User: The target is a DUF3194 domain-containing protein from a Candidatus Bathyarchaeota archaeon, and the binder is an antibody Fv.

Target sequence: MTERRTSLSALTYEELERICDIAEEAARKYIVSKVPKEGISDLTISVSLESSESLNINVDVEVRLSPIYGNVNVKELVRGSVKAAFKAVEKHLSSIRRMSHEQCGVHTKN

Starting Fv: VH: EVQLVESGGGLVQPGGSLRLSCAASGYTLRNYPIHWVRQAPGKGLEWIGGIGTYFPIKIFSPKFKGRFTISADTSKNTAYLQMNSLRAEDTAVYYCARLEKGIGFDYWGQGTLVTVSS VL: DIQMTQSPSSLSASVGDRVTITCRASSSVDGLKVHWYQQKPGKAPKLLIYSASTLQSGVPSRFSGSRSGTDFTLTISSLQPEDFATYYCQQLYTGATFGQGTKVEIK

Backbone model:
Amino acid sequence: MTERRTSLSALTYEELERICDIAEEAARKYIVSKVPKEGISDLTISVSLESSESLNINVDVEVRLSPIYGNVNVKELVRGSVKAAFKAVEKHLSSIRRMSHEQCGVHTKN
Amino acid sequence: EVQLVESGGGLVQPGGSLRLSCAASGYTLRNYPIHWVRQAPGKGLEWIGGIGTYFPIKIFSPKFKGRFTISADTSKNTAYLQMNSLRAEDTAVYYCARLEKGIGFDYWGQGTLVTVSS
Amino acid sequence: DIQMTQSPSSLSASVGDRVTITCRASSSVDGLKVHWYQQKPGKAPKLLIYSASTLQSGVPSRFSGSRSGTDFTLTISSLQPEDFATYYCQQLYTGATFGQGTKVEIK
Repeated sequence: MTERRTSLSALTYEELERICDIAEEAARKYIVSKVPKEGISDLTISVSLESSESLNINVDVEVRLSPIYGNVNVKELVRGSVKAAFKAVEKHLSSIRRMSHEQCGVHTKN
Repeated sequence: EVQLVESGGGLVQPGGSLRLSCAASGYTLRNYPIHWVRQAPGKGLEWIGGIGTYFPIKIFSPKFKGRFTISADTSKNTAYLQMNSLRAEDTAVYYCARLEKGIGFDYWGQGTLVTVSS
Repeated sequence: DIQMTQSPSSLSASVGDRVTITCRASSSVDGLKVHWYQQKPGKAPKLLIYSASTLQSGVPSRFSGSRSGTDFTLTISSLQPEDFATYYCQQLYTGATFGQGTKVEIK
């Protein structure tokens, strides 16, 4: 279970859900890029988010592989998937900041 | 048929703790955020925070972060408000309300009274 | 968060009067969604109007809502005895913030 904190302007509920979707999809995509779907016995990706004065994102990944993939390092697989999730979220948050700056620039003289 | 029922209110001393429950029926809690709103006697509505749907997304009014926490148990179709370090000014009726996105708080519970007094 | 300043804090009117209640948002945001609630004594609030101007199901057509910039208005075109209540606006763009409330008394 890994937690990251970022300071951002308040986001809409829809944007918070989008962030969670992005994290989950990136984690899943990473795992299936390393192990075929047939080799995954169970995969649970839990994303949670707390928003107040700051944004706190928690990504927890649990994976069980079929015995045929017993030599795969599950801890490294999970760590990589969590890193991929946070990387995708950070990229998206940077995109939101650029969009917000463009909207502020439209409201103010550029 | 949609119903929200708060419970767990009562008398508590300053510095104490109390956990409120919001039992939902007629729909699946996981599909709609639940928010907590309180109203001190003779006062207006004050938003505390909410907990999201498919993803556990918690949003808090800055005023309540740290003393109050919100959780949900989807297997029991129930949301919770944990209140710690209670003070006299926390005396209020506590409501839970369902958020329908794009519409607002479309269903409310009846409220449960919390009295913080020595 | 966006603050909602509601006015007046109370008013008295006669049956049949047109009543207007105003909320002002602290920020001008295009996606700002403002909702209106009615609360009668001893009862939970009840949603009247969502997204500034759309009536919730079962709400009489004498209620209407509008937006002009950061100003949001609830109007009751012909006040009825059952409209005695306190009215609240609420923003749901970021978090949730209520106005202070307007108590409507019928003479």

What is the site like?

Advisor: It spans a loop and helix from A10 to E24, and a strand and loop from V47 to E53. Numbering is sequential along each chain; binder residues carry VH or VL, and all others are the target's. The structures and binding effects here are model predictions, so experiments might show something different.

User: VH K101, in CDR-H3, forms a salt bridge with target E17. How does predicted affinity change with VH K101G?

Advisor: Predicted affinity falls, so the starting Fv remains the parent sequence. The variant has no reliable pose. Glycine removes a positive charge facing an acidic helix and may also loosen the loop.

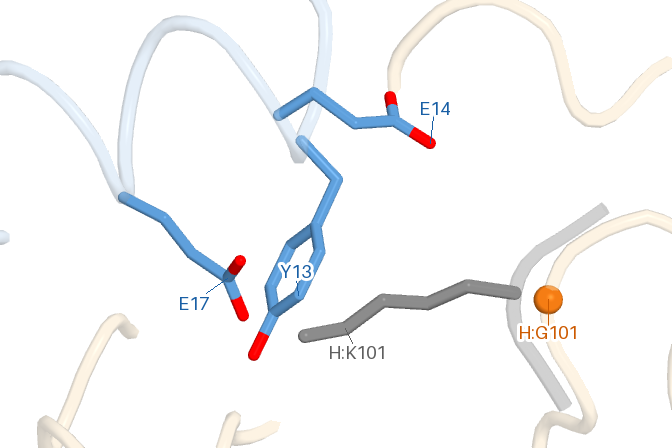
VH K101G near target Y13, E14 and E17, with the old side chain in gray, the new in orange and target residues in blue. Throughout, dashed lines are the polar contacts of just the one model drawn; the text counts only contacts that most of the models share.

User: VH F55, in CDR-H2, rests against target C20, D21 and V47. Does VH F55L make a better binder?

Advisor: No, a worse one is predicted, and the mutation is dropped. Leucine touches E17 instead, VH K101 switches its salt bridge from E17 to E14, and VH K65 loses its hydrogen bond to S52. An aromatic ring probably spans the helix and strand better.

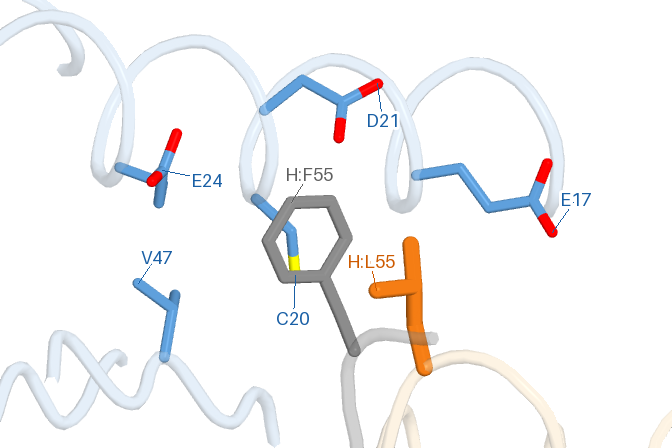
VH F55L with target E17, C20, D21, E24 and V47.

User: VH K58, in CDR-H2, makes backbone hydrogen bonds with target L49 and S51 and lies against E50. Does VH K58A strengthen or weaken the complex?

Advisor: It greatly weakens the predicted complex, so lysine stays. No dependable pose emerges. Alanine could make the same backbone bonds, which suggests that the side chain matters too.

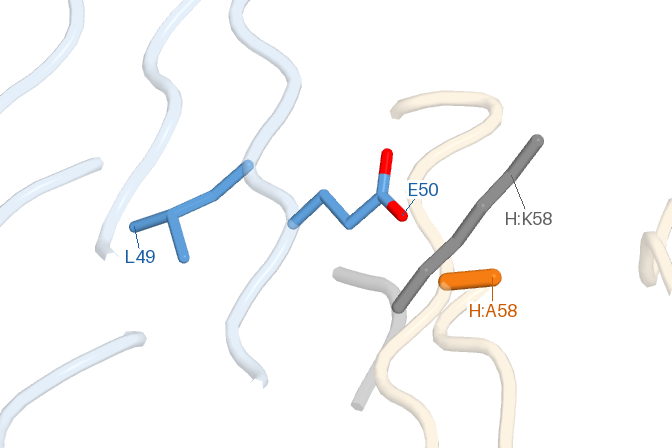
VH K58A laid onto the parent's pose, beside target L49 and E50.

User: VH I57, in CDR-H2, contacts target Y13, L16, E17, C20 and L49, while VL Y93, in CDR-L3, touches T12. What do VH I57L and VL Y93T together do to affinity?

Advisor: Predicted affinity drops, and neither is kept. The variant cannot be placed with confidence. Altered packing at either position could be responsible.

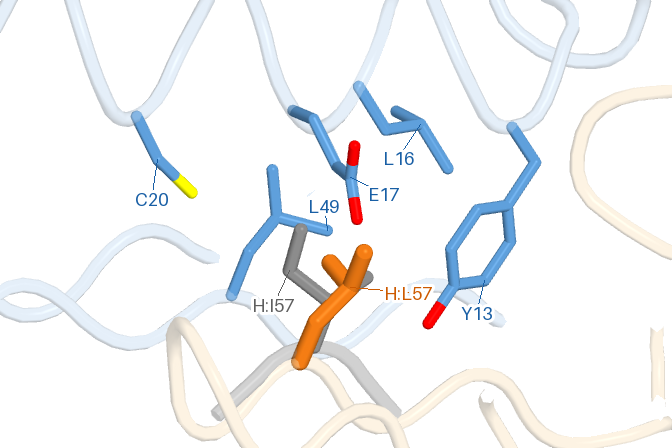
VH I57L among target Y13, L16, E17, C20 and L49.

User: Back at VH K58, which lies along target L49, E50 and S51, does VH K58L improve the binder?

Advisor: No, predicted binding is about the same, and the parent sequence stands. Leucine retains the backbone bonds and the E50 contact. Given the alanine result, side-chain bulk seems to matter more here than charge.

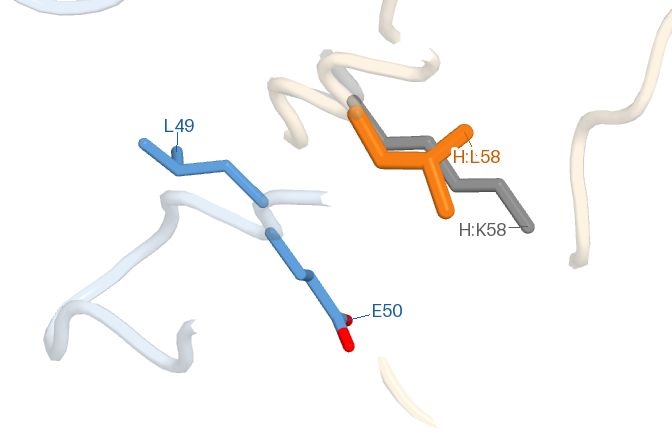
VH K58L beside target L49 and E50.

User: VL T94, in CDR-L3, touches target A10. Does VL T94F, combined with VH K58N along the target strand, strengthen or weaken the complex?

Advisor: The complex is predicted to be much weaker, and both are discarded. There is no trustworthy pose. Asparagine may suit strand pairing poorly, or phenylalanine may crowd the target loop, but their effects cannot be separated.

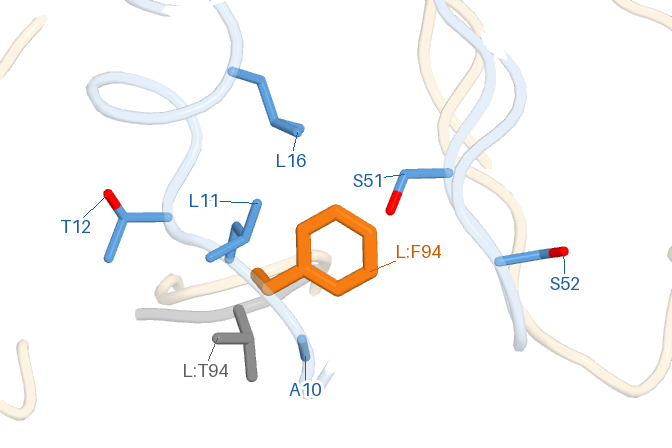
VL T94F laid onto the parent's pose, with target A10, L11, T12, L16, S51 and S52.

User: VH Y54, in CDR-H2, has no steady target contact, and VL Y93 leans on T12. Describe the affinity change from VH Y54R with VL Y93Q.

Advisor: Predicted affinity rises, and this variant becomes the parent sequence. Arginine forms salt bridges with E17 and D21, one helical turn apart, while glutamine only grazes L11 and T12. The charge pairing is a plausible cause, though neither mutation is tested alone.

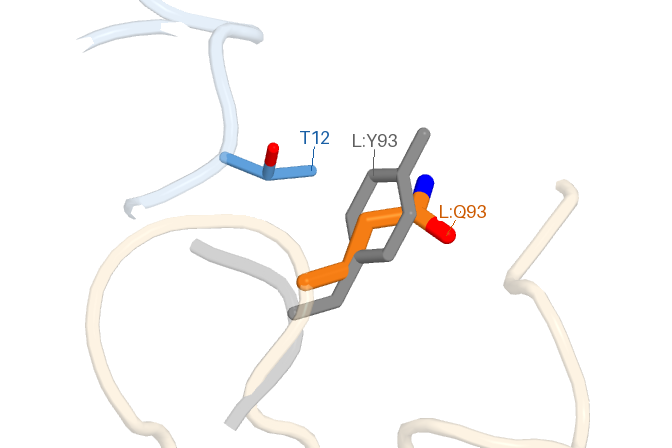
VL Y93Q beside target T12.

User: VH I57 sits among target Y13, L16, E17, C20 and L49. Does VH I57N make a better binder?

Advisor: No, the prediction is a far worse one, so isoleucine stays. The pose is uncertain, but a polar amide is probably costly to bury in this largely hydrophobic patch.

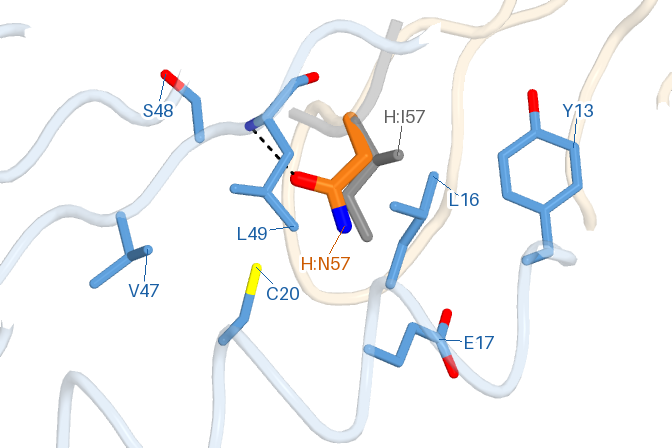
VH I57N with target Y13, L16, E17, C20, V47, S48 and L49.

User: VH R54 now pairs with target E17 and D21. Does VH R54K strengthen or weaken the complex?

Advisor: Neither, by prediction, and arginine is retained. Lysine bridges only to D21, while VH F55 gains contact with E17. A positive charge near D21 may be enough.

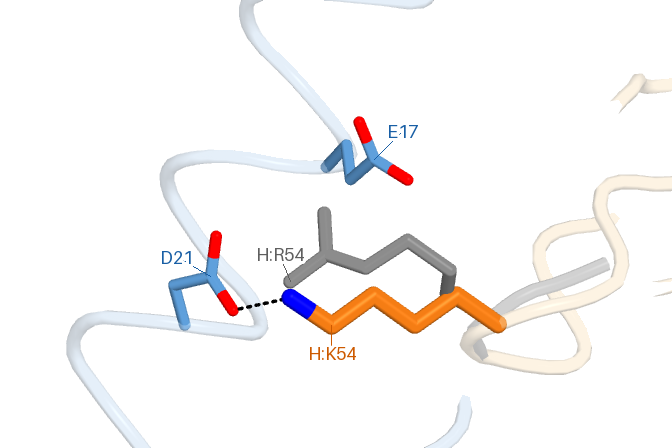
VH R54K facing target E17 and D21.

User: What happens to affinity with VH I57L alone, where isoleucine meets target Y13, L16, E17, C20 and L49?

Advisor: Predicted affinity falls sharply, leaving the parent sequence unchanged. Leucine loses C20 but keeps the other contacts. Since the two residues are isomers, the fit seems to depend on where the side chain branches, beyond hydrophobicity alone.

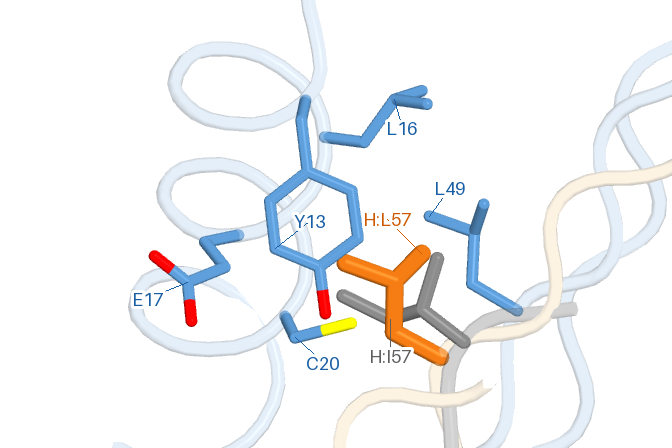
VH I57L against target Y13, L16, E17, C20 and L49.

User: VH P56, in CDR-H2, touches target S48 and shares a backbone hydrogen bond with L49. Is the binder better with VH P56I?

Advisor: Yes, it is predicted to be, and the mutation joins the parent sequence. Isoleucine keeps both contacts, and framework residue VH K65 gains a salt bridge with E50. A beta-branched residue may suit the extended backbone beside the target strand better than proline.

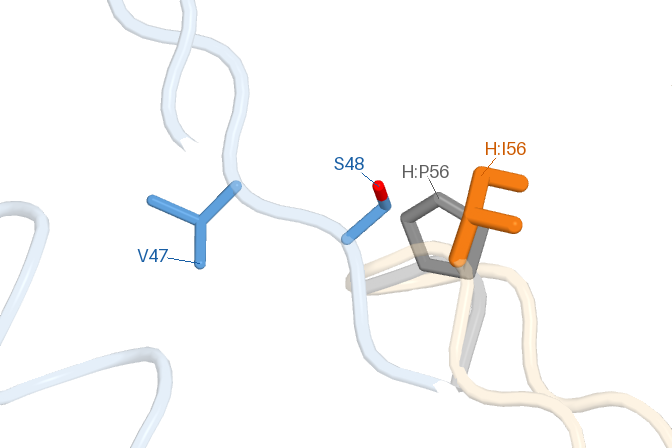
VH P56I beside target V47 and S48.

User: VL T94 rests on target A10. Does VL T94G strengthen or weaken the complex?

Advisor: It strengthens the modelled complex and is carried forward. Glycine only brushes A10 and L11, but VL Q93 gains a backbone hydrogen bond with T12 and VH L99 now meets Y13, while VH K58 loses its E50 contact. Removing the side chain may let CDR-L3 settle against the target loop.

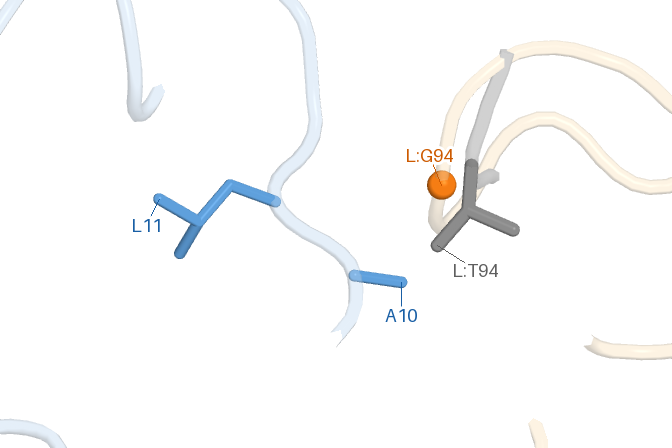
VL T94G near target A10 and L11.

User: VH L99, in CDR-H3, has that new contact with target Y13. How does affinity respond to VH L99N?

Advisor: Predicted affinity holds steady, and leucine stays. Asparagine makes no lasting target contact, and VH K101 also loses touch with Y13. These two contacts with Y13 appear to contribute little.

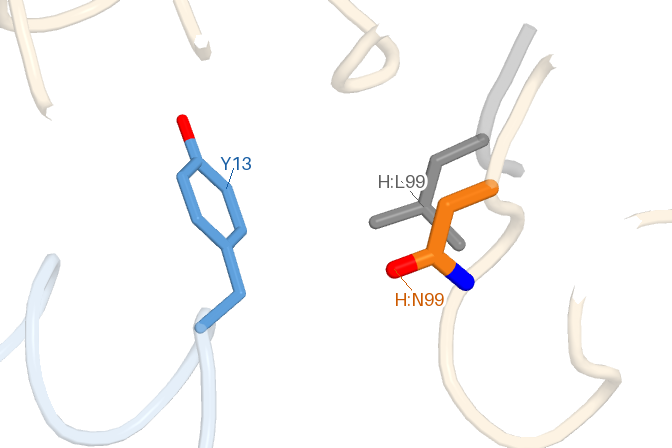
VH L99N near target Y13.

User: VH F55 now covers target E17, C20, D21, E24 and V47, and VL Q93 bonds to the T12 backbone. Do VH F55Y and VL Q93M make a better binder?

Advisor: No, it is predicted to be much the same, so neither is adopted. Tyrosine contacts C20, D21 and V47 and hydrogen-bonds to D21, while methionine lies against A10 and T12 without the backbone bond. VL G94 gains a backbone bond with L11, and VH I59 loses contact with Y13. Gains and losses may cancel.

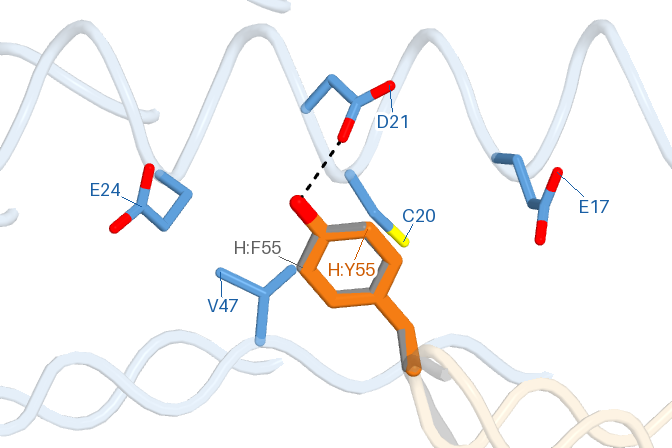
VH F55Y with target E17, C20, D21, E24 and V47.

User: VH G102, in CDR-H3, hardly reaches target E14. Does VH G102Y strengthen or weaken the complex?

Advisor: It is expected to do neither, and glycine remains. Tyrosine finds no stable contact. VL K33 gains a salt bridge with E14, perhaps offsetting VH K101's loss of its Y13 contact and E17 salt bridge.

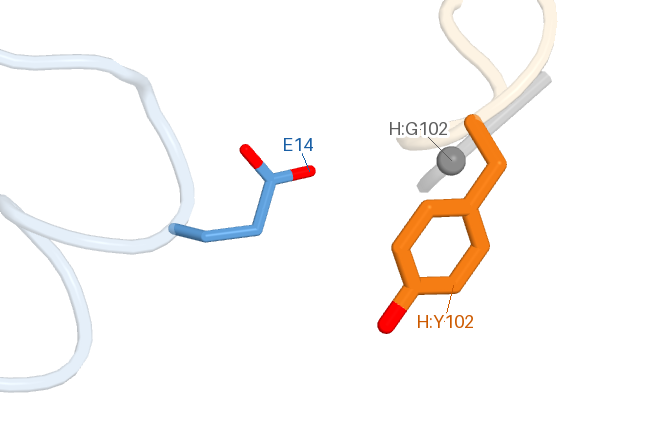
VH G102Y near target E14.

User: VH I57 still nestles among target Y13, L16, E17, C20 and L49. Describe the affinity change from VH I57F.

Advisor: Predicted affinity falls steeply, and the mutation is dropped. No convincing pose results. The ring is probably too bulky for the space between helix and strand.

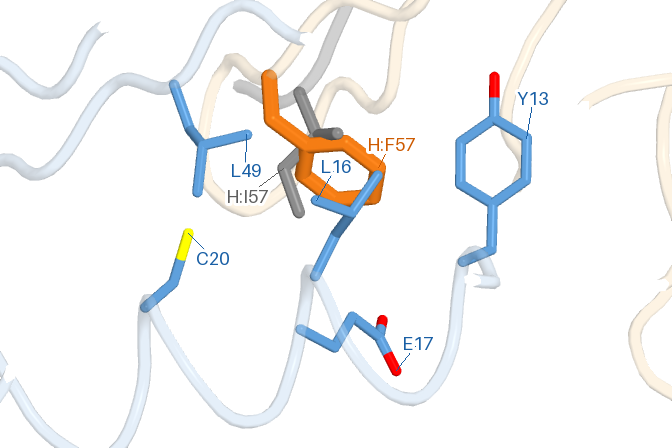
VH I57F among target Y13, L16, E17, C20 and L49.

User: Which design is best overall?

Advisor: The one carrying VH Y54R, VH P56I, VL Y93Q and VL T94G. It is predicted to bind far better than the starting Fv, with a confidently modelled interface.

Final Fv: VH: EVQLVESGGGLVQPGGSLRLSCAASGYTLRNYPIHWVRQAPGKGLEWIGGIGTRFIIKIFSPKFKGRFTISADTSKNTAYLQMNSLRAEDTAVYYCARLEKGIGFDYWGQGTLVTVSS VL: DIQMTQSPSSLSASVGDRVTITCRASSSVDGLKVHWYQQKPGKAPKLLIYSASTLQSGVPSRFSGSRSGTDFTLTISSLQPEDFATYYCQQLQGGATFGQGTKVEIK

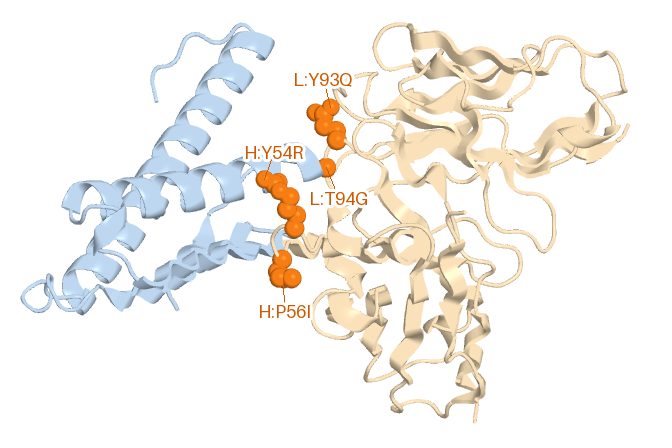
The whole final complex, with the target in pale blue, the binder in pale orange and side chains that differ from the start as orange spheres.

User: What does this target want from a binder?

Advisor: The predictions favor an interface centred on CDR-H2, with the backbones of VH I56, VH K58 and framework VH F60 pairing with target L49 and S51. They prefer isoleucine to proline at VH 56, and a sizeable side chain such as lysine or leucine at VH 58. Between helix and strand, they favor isoleucine specifically at VH 57 and an aromatic ring at VH 55.

Near target E17 and D21, the favored designs carry positive charge: arginine or lysine at VH 54, and lysine at VH 101. Against the target loop, glycine is preferred at VL 94, while changes tried at VH 99 and VH 102 make little difference.

The predictions argue against leucine, asparagine or phenylalanine at VH 57, alanine at VH 58, leucine at VH 55, glycine at VH 101, and the combination of VH K58N with VL T94F.